Researcher: The nanobody covers a patch of a bacterial DUF3850 domain-containing protein where exposed aromatic rings and prolines lie beside charged strand and loop residues.

The target sequence is MKHHDLKTWPPYFQDVMTGVKSFELRENDRDFAVGDTLCLREWDPQVSQYTMRAVTRRVVYVLPGGAFGLASTHVILGLGSI

The starting nanobody is DVQLVESGGGLVQPGGSLRLSCAYSGSLSFYYQIDWYRQAPGKERELVAGIYRSPSSGADSTNYADSVKGRFTISRDSAKNTVYLQMNSLKPEDTAVYYCNARNPLSDSGKDYWGQGTQVTVSS

A model of the two together, with the target as the first chain:
Amino acid sequence: MKHHDLKTWPPYFQDVMTGVKSFELRENDRDFAVGDTLCLREWDPQVSQYTMRAVTRRVVYVLPGGAFGLASTHVILGLGSI
Amino acid sequence: DVQLVESGGGLVQPGGSLRLSCAYSGSLSFYYQIDWYRQAPGKERELVAGIYRSPSSGADSTNYADSVKGRFTISRDSAKNTVYLQMNSLKPEDTAVYYCNARNPLSDSGKDYWGQGTQVTVSS
Repeated sequence: MKHHDLKTWPPYFQDVMTGVKSFELRENDRDFAVGDTLCLREWDPQVSQYTMRAVTRRVVYVLPGGAFGLASTHVILGLGSI
Repeated sequence: DVQLVESGGGLVQPGGSLRLSCAYSGSLSFYYQIDWYRQAPGKERELVAGIYRSPSSGADSTNYADSVKGRFTISRDSAKNTVYLQMNSLKPEDTAVYYCNARNPLSDSGKDYWGQGTQVTVSS
């Protein structure tokens, strides 16, 4: 079980925080697995700074790229509660 | 794999106008954050304006540095893969090299892309 920190831009962060967005689409730059935890840290790309808001989610589903129009370099992560 | 090319810089009198263009590669997603920065000699590079596609509304969202609000307008022509910076009421303090920057919201590496820059000179 791994813990991952992810920079999450403000509009996407807001939707995950409220529960409207229950997934993450990302470049697959590490070995995400079901059971891992994500710390989604709000990060403002225009000033390259964290805003200090964060939420934690559990990976409950992994859709690897290479099918359904998703590039092989990317992954969709289903998000659940801790 | 992402390239940005700025154009439209030049010499202009105070109170004048210029429109800068940032042409980007055709495979670049609408969701990239596209920003204009500027750097005057001996000064730090500073944010001027930015544009991104809001995921909730599907519309472009824009923001500006306080020093340019009301004078500069950032816009996008997605059919031409181009972001514009319309600069009006130019002042000598706007003199700088202007750079276009792109960042991918799907990447956690912090990788960004810069153009070569275009010189804007406002001389009194």

Modeller: All structures and binding outcomes here come from computation, not measurement. Numbering runs sequentially along each chain, without an antibody scheme. Each mutant is built on, and compared with, the working design, our best so far.

Researcher: In the binder, Arg53 grazes target Tyr12, Arg103 contacts target Trp9 and Pro45, and Pro105 rests on target Trp9 and Tyr12. What do R53L, R103W and P105L do to binding?

Modeller: They weaken predicted binding, and no reliable pose emerges. Losing proline's rigid fit may matter, but the three effects cannot be separated.

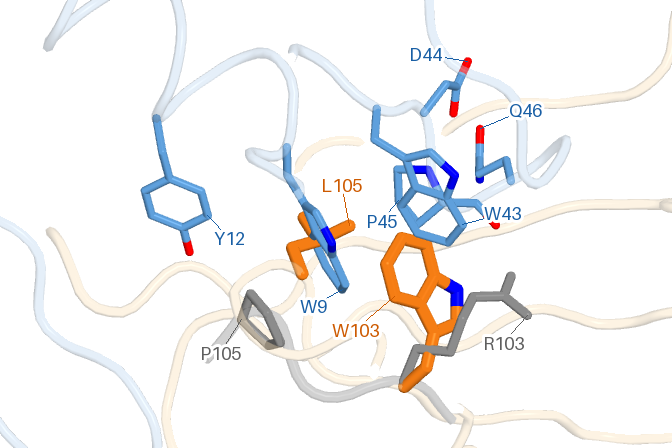
R103W and P105L overlaid on the earlier pose near target Trp9, Tyr12 and Pro45, with old side chains gray, new ones orange and target residues blue. These views use one predicted model apiece and draw its polar contacts as dashes; the text goes by what most predictions agree on, which may be fewer bonds.

Researcher: Binder Tyr31 brushes target Tyr12, while binder Lys111 has no lasting contact. Which way do Y31I and K111Y move binding?

Modeller: Downward, in the prediction, with the pose uncertain. Such sparse contacts don't explain the loss.

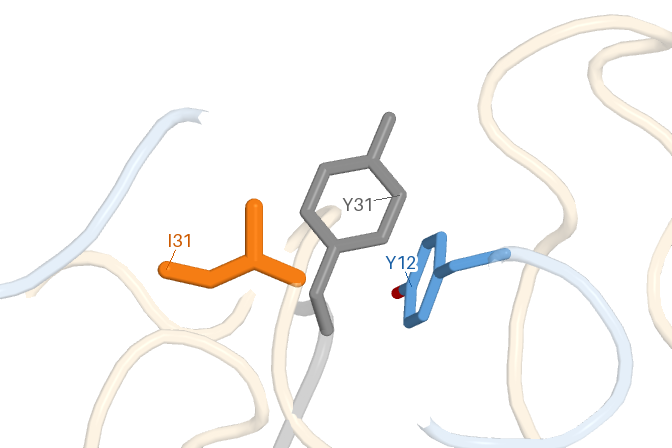
Y31I beside target Tyr12.

Researcher: Binder Gly50 skims target Gln46, Leu106 lies against target Leu25 and His74, and Ser109 makes no steady contact. Do G50S, L106S and S109K weaken or strengthen the grip?

Modeller: They strengthen the predicted grip, and this becomes the working design. Ser50 hydrogen-bonds to target Gln46, though three framework contacts with that glutamine disappear. Ser106 keeps the backbone hydrogen bond to target Glu27 and adds a bond to target His74, while Lys109 grazes target Asp29. The new hydroxyls plausibly help, though neither is tested alone.

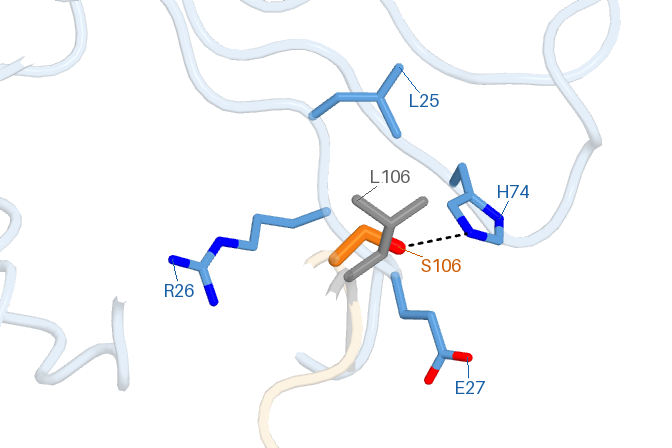
L106S among target Leu25, Arg26, Glu27 and His74.

Researcher: Binder Ser107 sits against target Glu27 and hydrogen-bonds to it. Explain what S107L does.

Modeller: It severely impairs predicted binding, leaving no dependable pose. Leucine probably crowds the carboxylate while offering it no hydrogen bond.

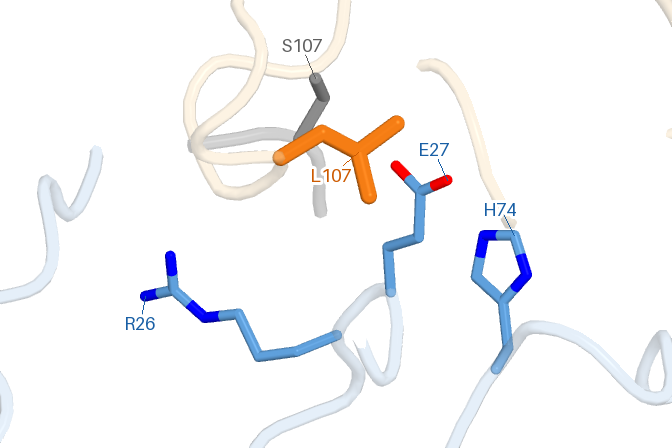
S107L near target Arg26, Glu27 and His74.

Researcher: Binder Arg103 lies on target Trp9 and hydrogen-bonds to the backbone of target Pro45. Is R103E worth pursuing?

Modeller: Yes, it is predicted to bind better, so the working design takes it. Glu103 loses the hydrogen bond but stays on the tryptophan. Binder Tyr52 gains contact with target Trp9 and Pro45, and binder Ser54 with target Pro11, although binder Ser56 loses a bond to target Asp15. The shorter side chain may let CDR2 settle closer.

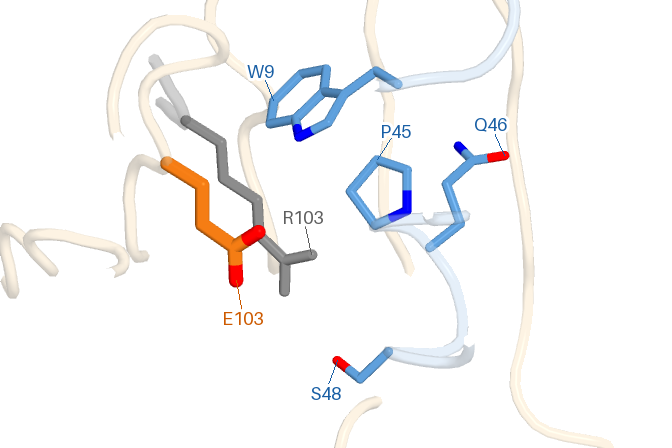
R103E beside target Trp9, Pro45 and Gln46.

Researcher: Binder Ser50 hydrogen-bonds to target Gln46. Characterise the outcome of S50A.

Modeller: Greatly impaired binding is predicted, without a trustworthy pose. Alanine removes only the hydroxyl, which suggests that hydrogen bond matters.

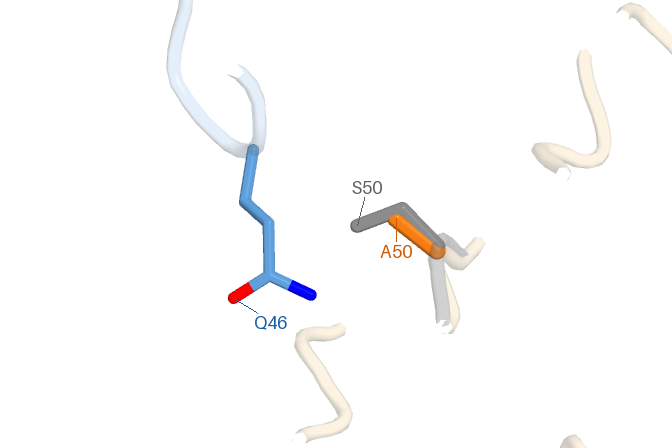
S50A overlaid on the earlier pose beside target Gln46.

Researcher: Binder Ser50 bonds to target Gln46, and binder Ser106 and Ser107 both bond to target Glu27. What do S50R, S106Q and S107T do?

Modeller: They sharply weaken predicted binding, and placement becomes uncertain. All remain polar but grow, so crowding is possible at any of them.

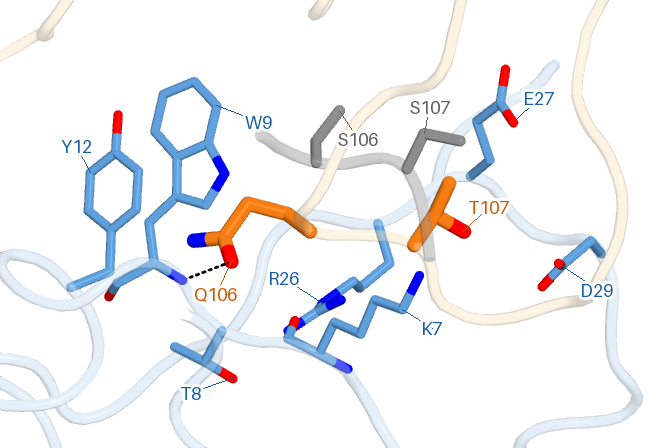
S106Q and S107T near target Trp9, Tyr12, Arg26 and Glu27.

Researcher: Binder Tyr52 spans target Trp9, Pro11, Pro45 and Gln46, Ser56 skims target Pro11 and Asp15, and Ser106 touches target Leu25 and Glu27. Where do Y52F, S56D and S106E move binding?

Modeller: Steeply downward in the model, with no settled pose. The new acids might be repelled by target Asp15 and Glu27, and the lost tyrosine hydroxyl could also count.

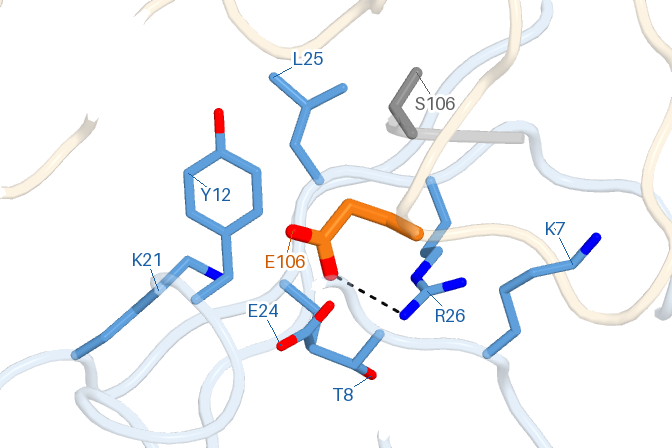
S106E near target Glu24, Leu25 and Arg26.

Researcher: Binder Asp108 forms salt bridges with target Arg26 and Arg30 and bonds to the backbone of target Lys7. Binder Tyr31 grazes target Trp9 and Tyr12, and Ser106 meets target Leu25. Do Y31F, S106A and D108G loosen or tighten the grip?

Modeller: They loosen the predicted grip greatly, and no clear pose remains. Losing the salt bridges is a likely contributor.

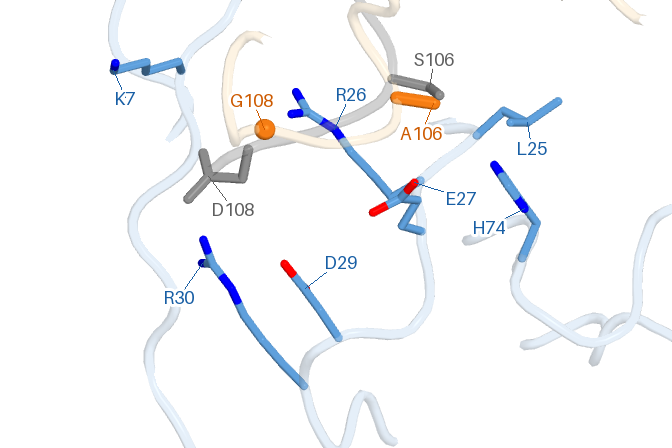
D108G and S106A near target Leu25, Arg26, Glu27 and Arg30.

Researcher: Explain the effect of Y52W, S107I and D108S, at binder residues touching target Trp9, Glu27 and the two arginines, respectively.

Modeller: They heavily impair predicted binding, with the pose unresolved. Isoleucine cannot hydrogen-bond to the glutamate, serine lacks the charge for the arginines, and tryptophan may be too large.

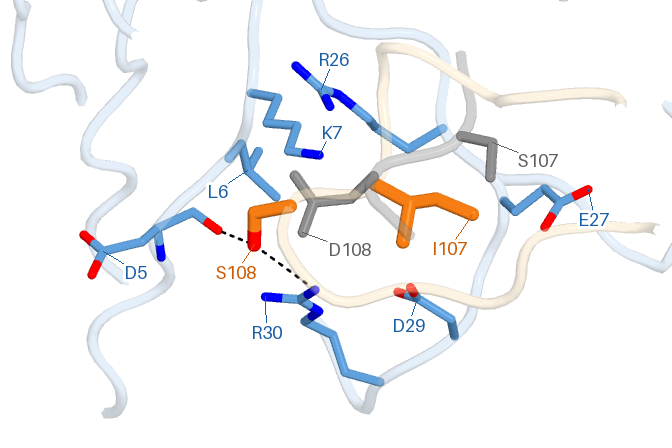
D108S and S107I near target Arg26, Glu27 and Arg30.

Researcher: Binder Tyr52 and Pro105 both lie on target Trp9, and Ser107 bonds to target Glu27. Is the mutant with Y52E, P105F and S107L worth pursuing?

Modeller: No, it is expected to bind far worse and has no credible pose. S107L is very damaging alone, so this says little about the other two.

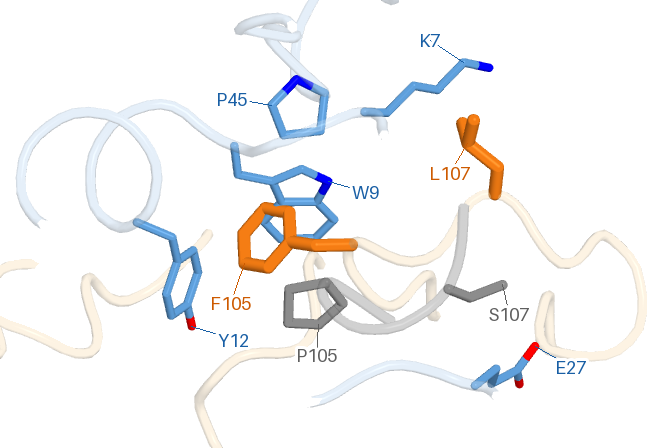
P105F and S107L overlaid on the earlier pose near target Trp9, Tyr12 and Glu27.

Researcher: Binder Lys111 has no persistent target contact. Characterise K111S.

Modeller: Predicted binding is essentially unchanged, and the working design keeps lysine. Serine only brushes target Glu27, so the position seems peripheral.

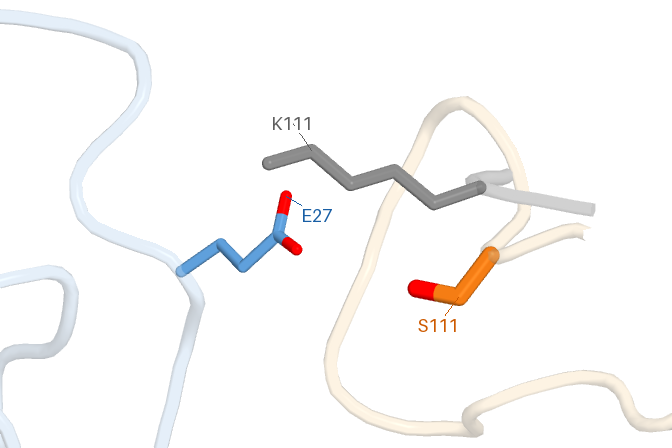
K111S near target Glu27.

Researcher: Binder Tyr52 covers target Trp9 and Pro11, while Pro105 meets target Trp9 and Tyr12. What do Y52F and P105L do?

Modeller: They weaken modelled binding greatly, leaving the pose in doubt. Both stay hydrophobic, so this patch may need a precise shape or the tyrosine's hydroxyl.

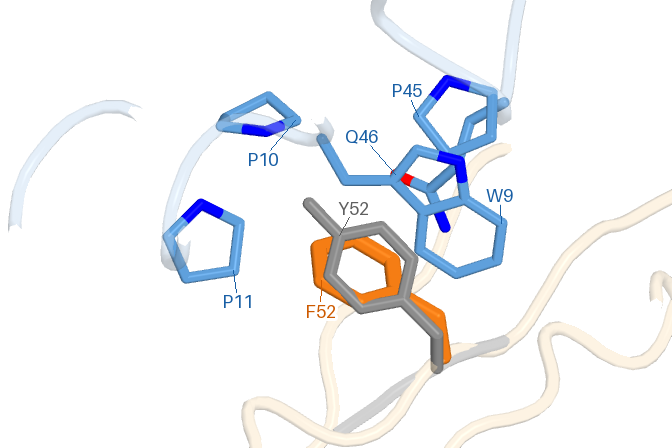
Y52F overlaid on the earlier pose near target Trp9, Pro11, Pro45 and Gln46.

Researcher: Binder Ile51 grazes target Gln46, and Asp108 pairs with target Arg26 and Arg30. Which way do I51L and D108N move binding?

Modeller: Far downward, as predicted, with no reliable placement. Asparagine keeps aspartate's size but not its charge, which points to the salt bridges, though I51L may contribute.

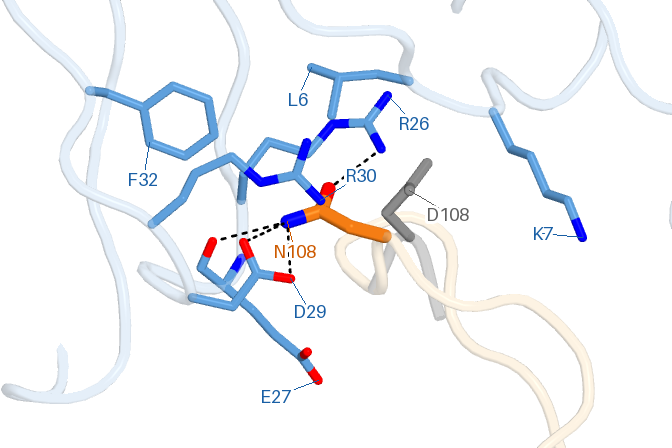
D108N near target Lys7, Arg26 and Arg30.

Researcher: Binder Tyr52 rests on target Trp9 and nearby prolines, and Ser107 bonds to target Glu27. Do Y52V and S107Y weaken or strengthen the grip?

Modeller: They weaken the predicted grip markedly, and no firm pose emerges. Valine probably covers too little, while tyrosine may overfill the serine's space.

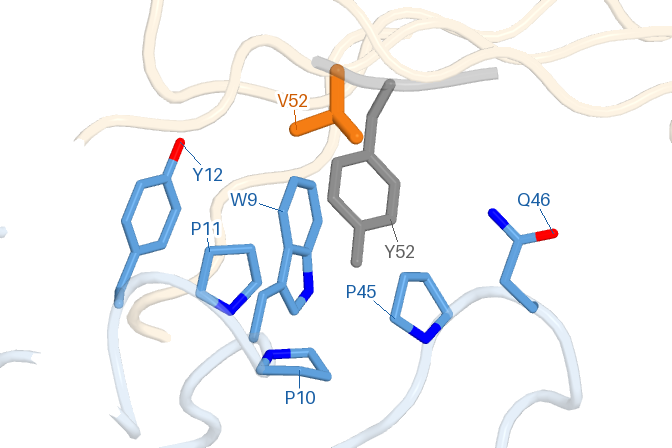
Y52V near target Trp9, Pro11 and Pro45.

Researcher: Explain what S107D alone does, at the binder serine bonded to target Glu27.

Modeller: It severely impairs predicted binding, with no convincing pose. Aspartate would put negative charge beside the glutamate. Together with the leucine result, this suggests the site needs a small hydrogen-bond donor.

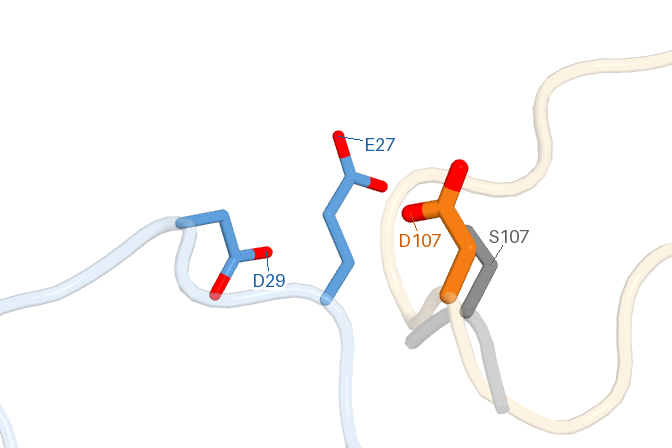
S107D near target Glu27 and Asp29.

Researcher: Binder Gln33 contacts target Trp9, Pro45 and Gln46, bonding to the proline's backbone. Binder Asn104 skims target Trp9, Glu27 and His74. Is the mutant with Q33L and N104S worth pursuing?

Modeller: Yes, it is predicted to bind far better and becomes the working design. Leu33 keeps all three neighbours without the hydrogen bond, Ser104 only grazes target Trp9, and binder Ser56 regains its bond to target Asp15. Leucine may suit the nonpolar rings better, but the gain belongs to the pair.

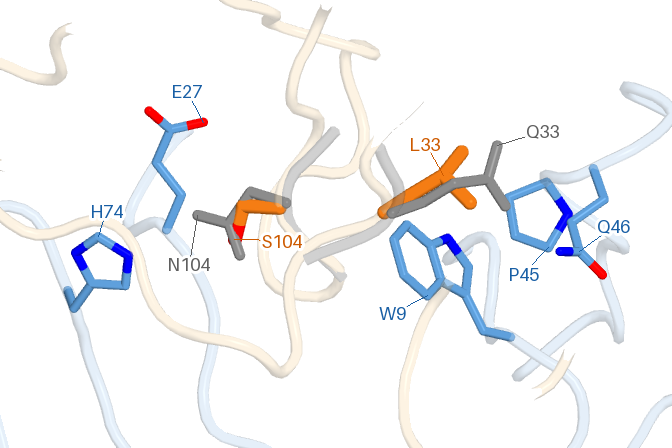
Q33L and N104S near target Trp9, Glu27, Pro45 and Gln46.

Researcher: Binder Ser50 bonds to target Gln46, Tyr52 covers target Trp9, Pro11 and Gln46, and Lys109 lies against target Asp29. Characterise S50G, Y52M and K109R.

Modeller: Predicted binding is greatly impaired. Gly50 loses the hydrogen bond, Met52 retains only target Trp9, and binder Ser54 and Ser56 lose their contacts. Arg109 gains a salt bridge with target Glu27, apparently too little to offset the thinner CDR2 interface.

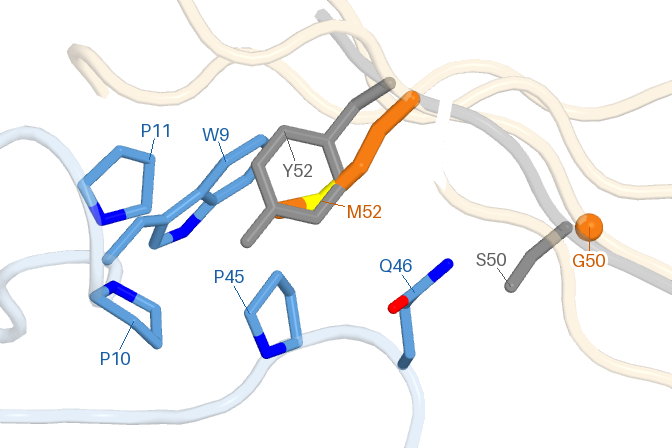
Y52M and S50G near target Trp9, Pro11 and Gln46.

Researcher: Which design comes out best?

Modeller: The one carrying Q33L, G50S, R103E, N104S, L106S and S109K. It is predicted to bind far better than the start, with a confidently modelled interface.

Its sequence is DVQLVESGGGLVQPGGSLRLSCAYSGSLSFYYLIDWYRQAPGKERELVASIYRSPSSGADSTNYADSVKGRFTISRDSAKNTVYLQMNSLKPEDTAVYYCNAESPSSDKGKDYWGQGTQVTVSS

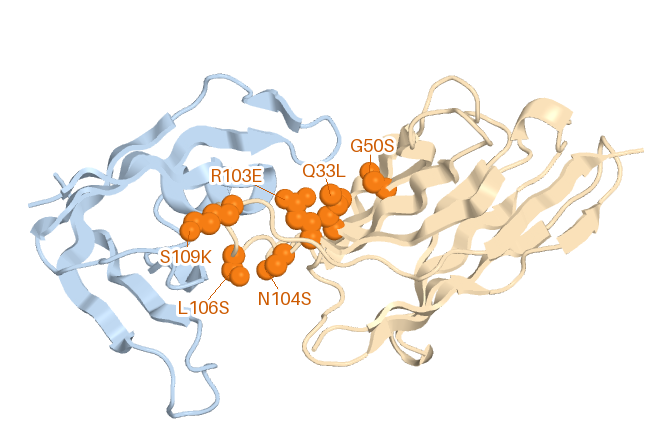
The final complex, with the target pale blue, the binder pale orange and side chains that differ from the start as orange spheres.

Researcher: What does this target want from a binder?

Modeller: The predictions favor close nonpolar cover for target Trp9, Pro11, Tyr12 and Pro45, supplied by binder Leu33, Tyr52 and Pro105, with glutamate preferred to arginine at binder position 103. Around that, they favor small hydroxyls: binder Ser50 for target Gln46, Ser106 for target His74 and Ser107 for target Glu27. Binder Asp108 supplies negative charge beside the target arginines, pairing with Arg30 in the final model.

They argue against removing the hydroxyl at binder position 50 or placing bulk or an acid at 107. Replacing binder Tyr52, Pro105 or Asp108 also looks unfavorable, although those residues change only alongside other mutations.